Designing a nanobody against a Uma2 family endonuclease

The target is a Uma2 family endonuclease from Austwickia sp., or possibly one domain of it: MTAAPVRCLSIDEFFAEYSDREGERWELVAGVPVMSPTESPTNRATAFTIGFHLRCQLGTEYHFEPDSDVFLPPTRGRDTVRIPDLLVRRRVAGVRPEHGDRSEVVLVVEVVSPGSVRTDRVTKRREYAAARIPNYLIVDVRHETPTLTLYDTLVEPTNAGDAAATTYPHYADPTGDGTSVTLRIDGHAITLTATDLANAL

The starting binder is a nanobody of 118 residues: EVQLVESGGGLVQPGGSLRLSCTASGMILGLYENGWYRQAPGNQRELAATIDIFGFIKYADSVKGRFTISRDKNTVYLQMNSLKPEDTAVYYCHLYNPSRFWGYGDYWGQGTQVTVSS

Modelled complex:
């Protein structure tokens, strides 16, 4: 018996094999299934606390979706599916978006877990920008004082480079010192502070 | 298997009241957005009322002040007062949680007819 060739999965193949694995949390990263870290109670509470705060400010015209799939643009033709800790999307009158749809997403939140820092700050920063998600928030609660990193400025390619390569935007570097961020969503301005988050946890 | 069972529809005169019920045995309703939608003949299905995962309630403008959504252990209710002919529709219960990991579901009831006519 010889080893089968390793190949990338499509989204359909990924869900056929990985969606019903109880107790396991799988993402698809450029065609390769990757197990996500086990969600801690603190990370879940943090995501929910942020969601509640945002809901109070944004009102009823948005869906707040903890642990919901989002389908991202392919990397070199290979599919990616992420499960952000919180996903916020515009509510379209009377219609639920299809599974994994990204067209109305206004914010993705990732809460840092041990071993995820590079993935959150490098890989997902690139992936969410390519998806043109206008706001990407990284929240780190591993230390006494939480830190907040907001990517909210998409920069379109100005040097197209190789025409066969990606033309995806990137996020400009964030400003500030990690103690406060202001989200701007459809004309709403919402301030989150590390102190308020720490007090609510 | 999850089943949503709606009841409480019927024929009522304008100005009357009905209370719709949607029973969702074996489910924790707080993990879901709980909703009532309606569809009149020839129209698209539209939202009437929801309770989101945080407990906040939204009503469509057309029913605000007349309809009240509520829930108990395993039942979602829609109290409909001051009914008008334009409220005539099939009313659907909807439970929605997009997360695959804790309570995924996009469940619709079979619908219950509400008819408001003299």
């Amino acid at each position: 018996m010889t080893a089968a060739p390793v190949r990338c999965l499509s989204i359909d193949e990924f869900f056929a094999e990985y969606s019903d694995r109880e107790g396991e949390r799988w993402e698809l990263v450029a065609g390769v299934p990757v197990m996500s870290p086990t969600e801690s109670p603190t990370n879940r509470a943090t995501a929910f606390t942020i969601g509640f705060h945002l809901r109070c400010q944004l009102g009823t015209e948005y869906h707040f979706e903890p642990d919901s799939d989002v389908f991202l643009p392919p990397t070199r033709g290979r599919d990616t599916v992420r499960i952000p800790d919180l996903l916020v999307r515009r509510r379209v009158a009377g219609v639920r978006p299809e599974h994994g749809d990204r067209s109305e997403v206004v914010l993705v939140v990732e809460v840092v877990s041990p071993g995820s820092v590079r993935t959150d700050r490098v890989t997902k920063r690139r992936e969410y920008a390519a998806a043109r998600i206008p706001n990407y928030l990284i929240v780190d609660v591993r230390h006494e004082t939480p830190t907040l990193t907001l990517y909210d400025t998409l920069v379109e390619p100005t040097n197209a480079g190789d025409a066969a390569a990606t033309t995806y935007p990137h996020y400009a570097d964030p400003t500030g010192d990690g103690t406060s961020v202001t989200l701007r969503i459809d004309g709403h301005a919402i301030t989150l502070t590390a102190t308020d988050l720490a007090n609510a946890l | 298997e999850v089943q949503l069972v709606e009841s409480g529809g019927g024929l009522v005169q304008p100005g009357g009241s009905l209370r719709l019920s949607c029973t969702a045995s074996g489910m924790i309703l707080g993990l879901y957005e709980n909703g009532w939608y309606r569809q009149a003949p020839g129209n698209q299905r539209e939202l009437a009322a929801t309770i989101d995962i945080f407990g906040f309630i939204k009503y469509a403008d057309s029913v605000k002040g007349r309809f009240t959504i509520s829930r108990d252990k395993n039942t979602v209710y829609l109290q409909m007062n001051s009914l008008k002919p334009e409220d005539t529709a099939v009313y659907y219960c909807h439970l929605y949680n997009p997360s695959r990991f804790w309570g995924y579901g996009d469940y619709w009831g079979q619908g219950t007819q509400v008819t408001v006519s003299s």

The target's site includes a helical face bearing Phe48, Gly51, Phe52, Arg55 and Cys56, a strand from His63 to Pro66, and loops carrying Asp67, Asp69, Arg91 and Arg96. The binder meets it mainly through its CDR2 and CDR3 loops. Numbering is sequential along each chain, not by an antibody scheme.

All structures and outcomes here come from computation, with nothing measured experimentally. Each variant is built on and compared with the baseline, the best design so far.

Problem. What happens when the binder takes both Phe56→Met in CDR2 and Arg100→Gln in CDR3?

Solution. The variant is predicted to bind far worse and has no reliable pose. In the baseline, Phe56 lies against target Phe52, Arg55 and Cys56, while Arg100 forms a salt bridge with target Asp69. Either replacement, or both, could be responsible.

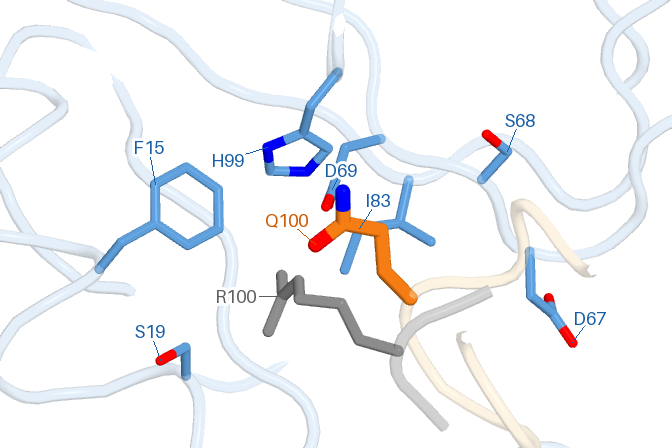
Arg100→Gln overlaid on the baseline pose, with the old side chain gray, the new one orange, and target residues, including Phe15 and Asp69, blue. Dashes in these pictures mark polar contacts in a single prediction; only those that persist from model to model count as bonds in the text.

Problem. How does Arg100→Met fare as a single replacement?

Solution. Predicted binding is far worse, and the binder cannot be placed with confidence. Besides pairing with target Asp69, the arginine touches target Phe15 and hydrogen bonds to the backbone of target Trp26. Methionine offers a long nonpolar chain, so the missing charge and hydrogen bond are the likely cost.

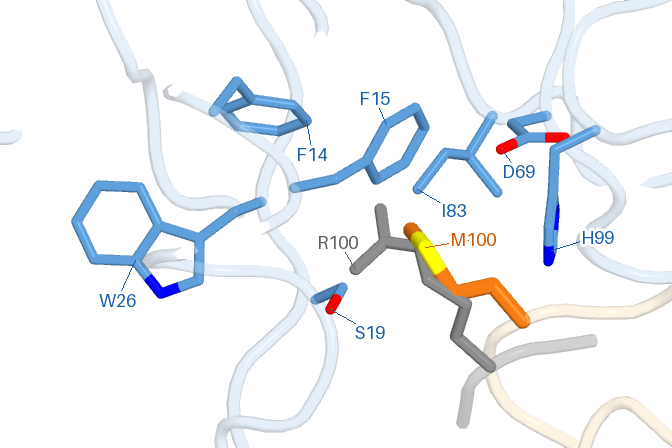
Arg100→Met near target Phe15, Trp26 and Asp69.

Problem. And Arg100→Pro?

Solution. This too is predicted to bind far worse, with no dependable pose. Proline restricts the backbone, but the simpler inference is that, like methionine, it cannot supply arginine's polar contacts.

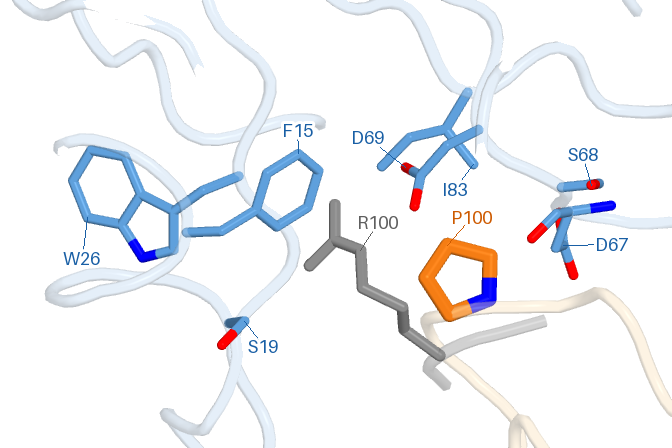
Arg100→Pro overlaid on the baseline pose near target Phe15, Trp26 and Asp69.

Problem. In CDR2, what does Phe54→Leu do?

Solution. The variant is expected to bind far worse, and its placement is uncertain. Phe54 nestles among target Phe48, Gly51, Phe52, Arg55 and Phe64. Glycine leaves room on the helix for a flat ring, and leucine, though hydrophobic, probably fills that space poorly.

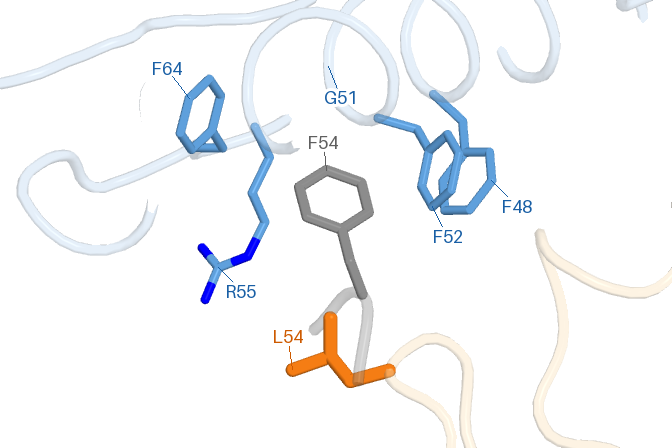
Phe54→Leu among target Phe48, Gly51, Phe52, Arg55 and Phe64.

Problem. What comes of Ser99→Thr in CDR3?

Solution. It is predicted to bind far better and becomes the baseline. Threonine still touches target Asp67 but loses serine's hydrogen bond to that residue's backbone. Elsewhere, binder Tyr96 gains a hydrogen bond to target Glu65, the backbone of binder Pro98 bonds to target Ser68 in place of a packing contact, and binder Arg100 reaches target Ile83. Binder Lys58 loses both a salt bridge to target Glu61 and an unfavorable approach to target Arg91. The branched side chain may help indirectly, by resettling the loop.

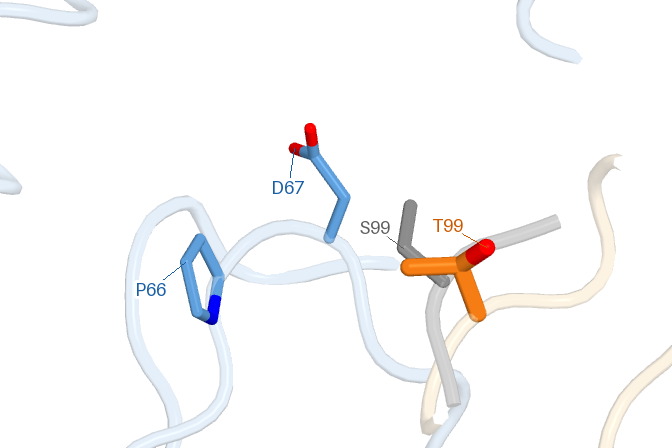
Ser99→Thr beside target Pro66 and Asp67.

Problem. With Thr99 in place, what is the effect of Phe56→Tyr?

Solution. Modelled binding is far worse, with no trustworthy pose. Phenylalanine rests on target Phe52, Arg55 and Cys56. The added hydroxyl may crowd this helix or be buried without a partner.

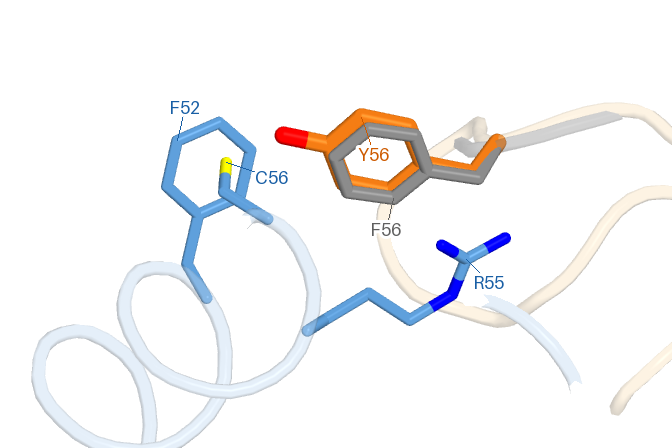
Phe56→Tyr overlaid on the baseline pose beside target Phe52, Arg55 and Cys56.

Problem. How does the binder respond to Phe54→His?

Solution. It is predicted to bind far worse, and no convincing complex emerges. Histidine keeps a flat ring, but a smaller, more polar one, which presumably suits the target's cluster of phenylalanines poorly.

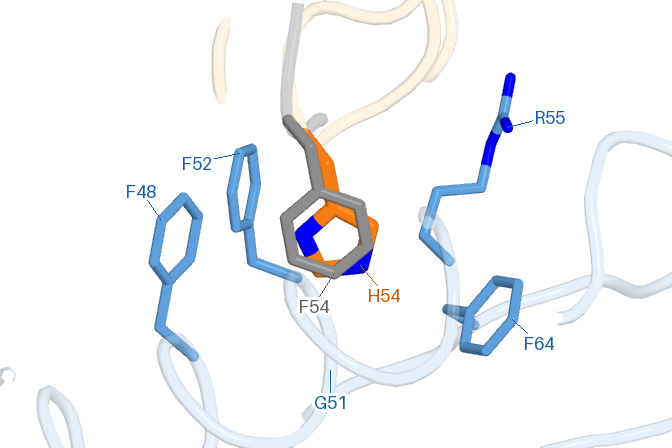
Phe54→His overlaid on the baseline pose among target Phe48, Phe52 and Phe64.

Problem. What should we expect from Phe101→Trp in CDR3?

Solution. The prediction is far worse binding, without a reliable pose. In the baseline, Phe101 only grazes target Asp20, Arg21 and Glu24, so its contacts do not explain the loss.

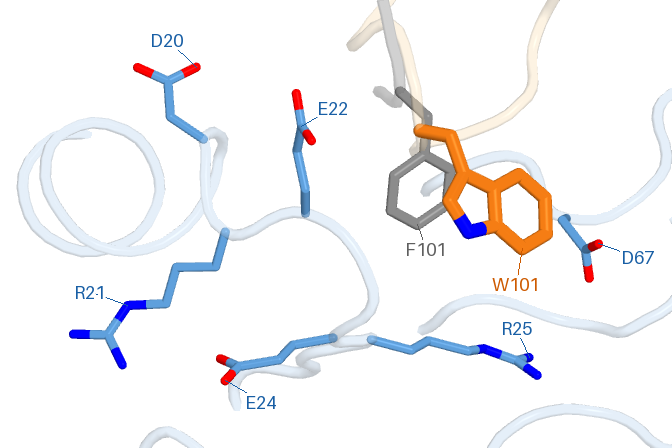
Phe101→Trp near target Asp20, Arg21 and Glu24.

Problem. What follows from Asp52→Gln in CDR2?

Solution. This variant is predicted to bind far worse, and its position is unresolved. Asp52 forms a salt bridge with target Arg55, which binder Phe54 and Phe56 also touch. Glutamine is longer and neutral, so losing that charge pair is a plausible cause.

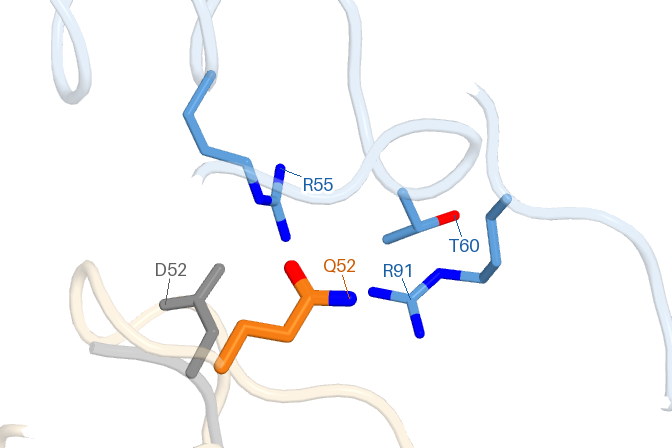
Asp52→Gln overlaid on the baseline pose near target Arg55, Thr60 and Arg91.

Problem. Where does Tyr96→Ser in CDR3 leave the design?

Solution. Computed binding is far worse, with no secure placement. Tyrosine hydrogen bonds to target Glu65 and leans on target Arg96. Serine keeps a hydroxyl but is probably too short for either job.

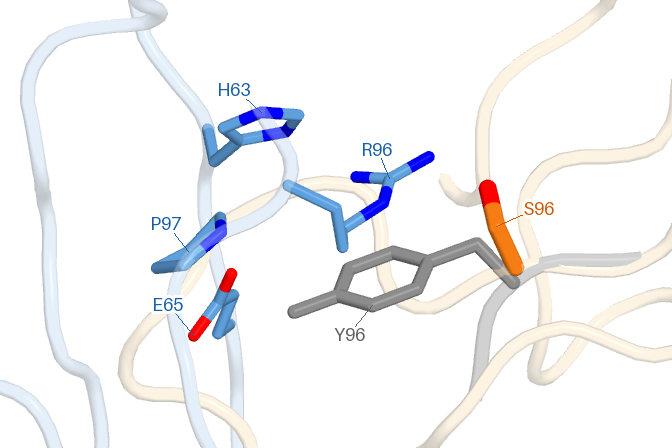
Tyr96→Ser overlaid on the baseline pose near target Glu65 and Arg96.

Problem. What about Tyr104→Phe, also in CDR3?

Solution. It is predicted to bind about as well, and the baseline stays. Both rings touch target Glu98 and His99. Tyrosine's hydrogen bond to the backbone of target Pro97 gives way to packing against that proline, and binder Arg100 loses touch with target Ile83. The hydroxyl appears dispensable.

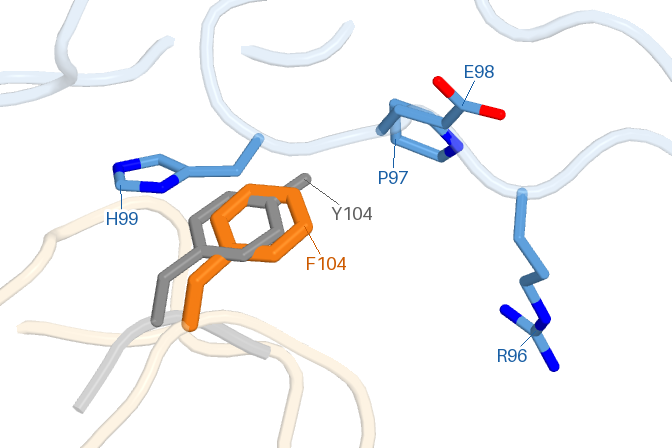
Tyr104→Phe beside target Pro97, Glu98 and His99.

Problem. How does Pro98→Phe in CDR3 turn out?

Solution. The variant is predicted to bind better, so Phe98 joins Thr99 in the baseline. It keeps proline's contact with target Glu65 and the backbone hydrogen bond to target Ser68, and adds packing against target Pro66 and Ser68. The ring likely helps by covering more of the strand and adjoining loop.

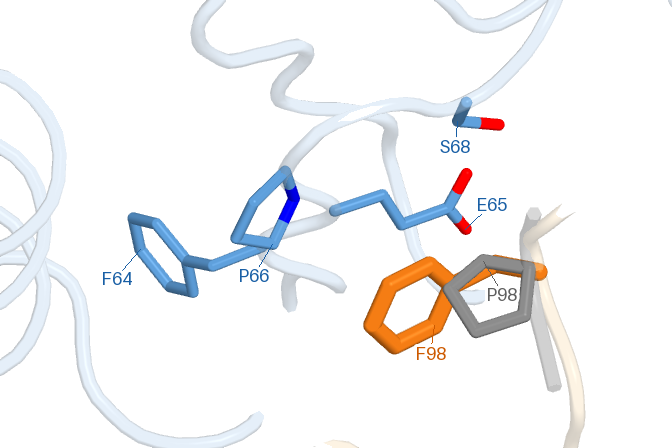
Pro98→Phe beside target Glu65, Pro66 and Ser68.

Problem. Back in CDR2, what does Ile53→Leu bring?

Solution. Predicted binding is essentially unchanged, and isoleucine stays. Leucine keeps the contact with target Pro66 but not target Phe64. Binder Phe56 and Lys58 also lose contact with target Cys56 and Thr60, respectively, apparently at little cost.

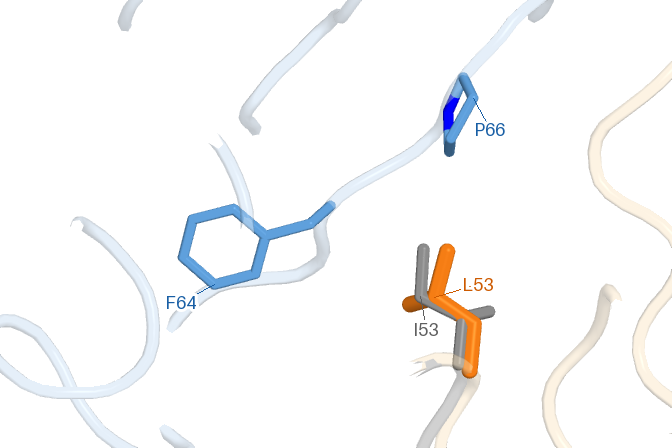
Ile53→Leu beside target Phe64 and Pro66.

Problem. What is the result of Phe54→Trp?

Solution. It is predicted to bind worse. Tryptophan keeps all of phenylalanine's partners and also reaches target Pro66 and Leu86, while binder Lys58 parts from target Thr60. The bulkier ring may fit awkwardly, a reminder that more contacts need not mean a better fit.

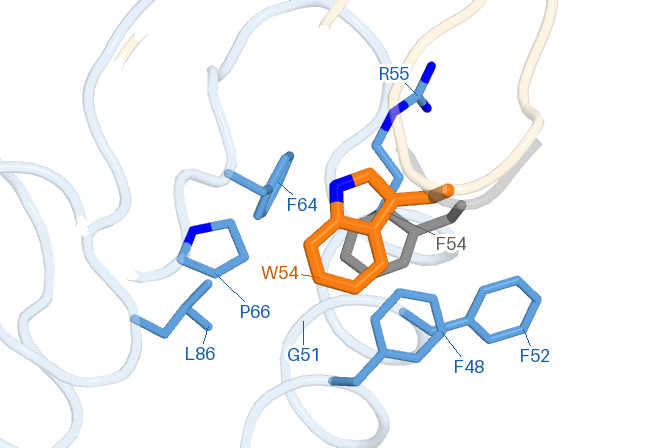
Phe54→Trp among target Phe48, Phe52, Phe64, Pro66 and Leu86.

Problem. And Phe54→Val?

Solution. Far worse binding is predicted, with no credible pose. Valine probably cannot span the gap between the target's helix and its Phe64 as phenylalanine does. Together with leucine, it suggests that hydrophobicity alone is insufficient here.

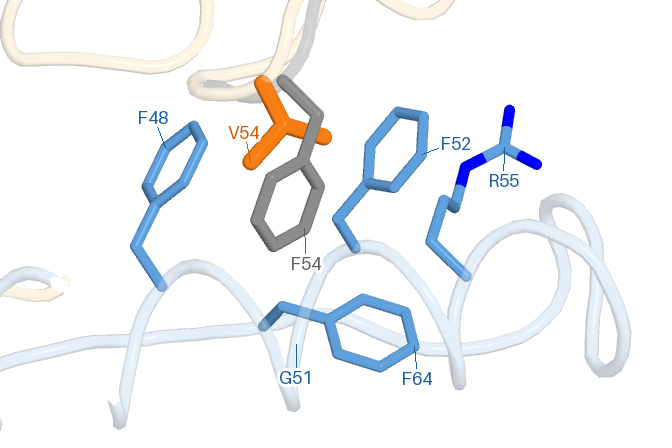
Phe54→Val overlaid on the baseline pose among target Phe48, Phe52 and Phe64.

Problem. What happens when Lys58→Thr in CDR2 accompanies Tyr104→Phe in CDR3?

Solution. The variant is predicted to bind better, and both replacements are kept. Threonine touches target Thr60 as lysine does, while Phe104 again trades the hydrogen bond to target Pro97 for packing. Binder Tyr96 shifts from target Arg96 to target Pro97. Removing a positive charge near the target's arginines may help, since Tyr104→Phe alone makes little difference on an earlier baseline. But Lys58→Thr is never tested alone, so the credit belongs to the pair.

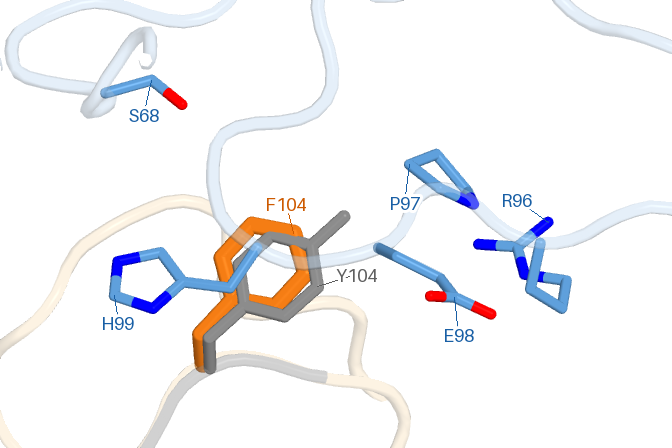
Tyr104→Phe near target Arg96, Pro97, Glu98 and His99.

The best design carries Lys58→Thr, Pro98→Phe, Ser99→Thr and Tyr104→Phe. It is predicted to bind far better than the start, with a confidently modelled interface.

Its sequence is: EVQLVESGGGLVQPGGSLRLSCTASGMILGLYENGWYRQAPGNQRELAATIDIFGFITYADSVKGRFTISRDKNTVYLQMNSLKPEDTAVYYCHLYNFTRFWGFGDYWGQGTQVTVSS

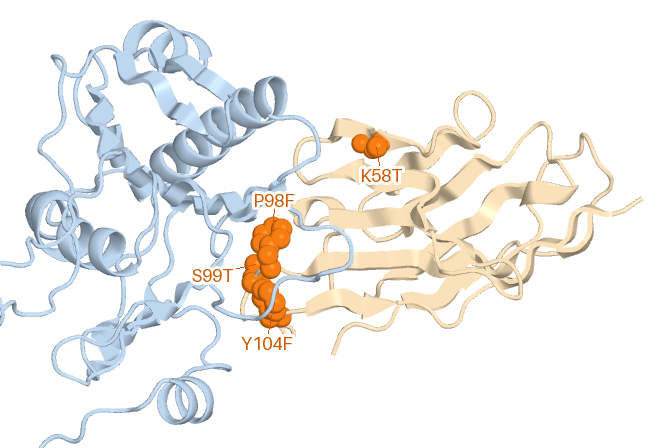
The final complex, with the target pale blue, the binder pale orange and side chains that differ from the start as orange spheres.

What, then, does this target want? Along its helix, the predictions favor phenylalanine at binder positions 54 and 56, with Asp52 pairing with target Arg55. In CDR3 they favor Arg100 to meet target Asp69 and the Trp26 backbone, Tyr96 to hydrogen bond with target Glu65, and Phe98 to cover target Pro66 and Ser68. Threonine is preferred to serine at 99, perhaps for the loop's shape. Binder Glu33 and Asp106 pair with target Arg91 and Arg96, respectively, in the final model, though no variant tests them.

There is some freedom at binder position 53, which accepts isoleucine or leucine, and at 104, which accepts tyrosine or phenylalanine, the latter favored together with Thr58. The predictions argue against removing the charge at 52 or 100, placing a smaller, larger or more polar side chain at 54, adding a hydroxyl at 56, shortening 96 to serine, or enlarging 101 to tryptophan.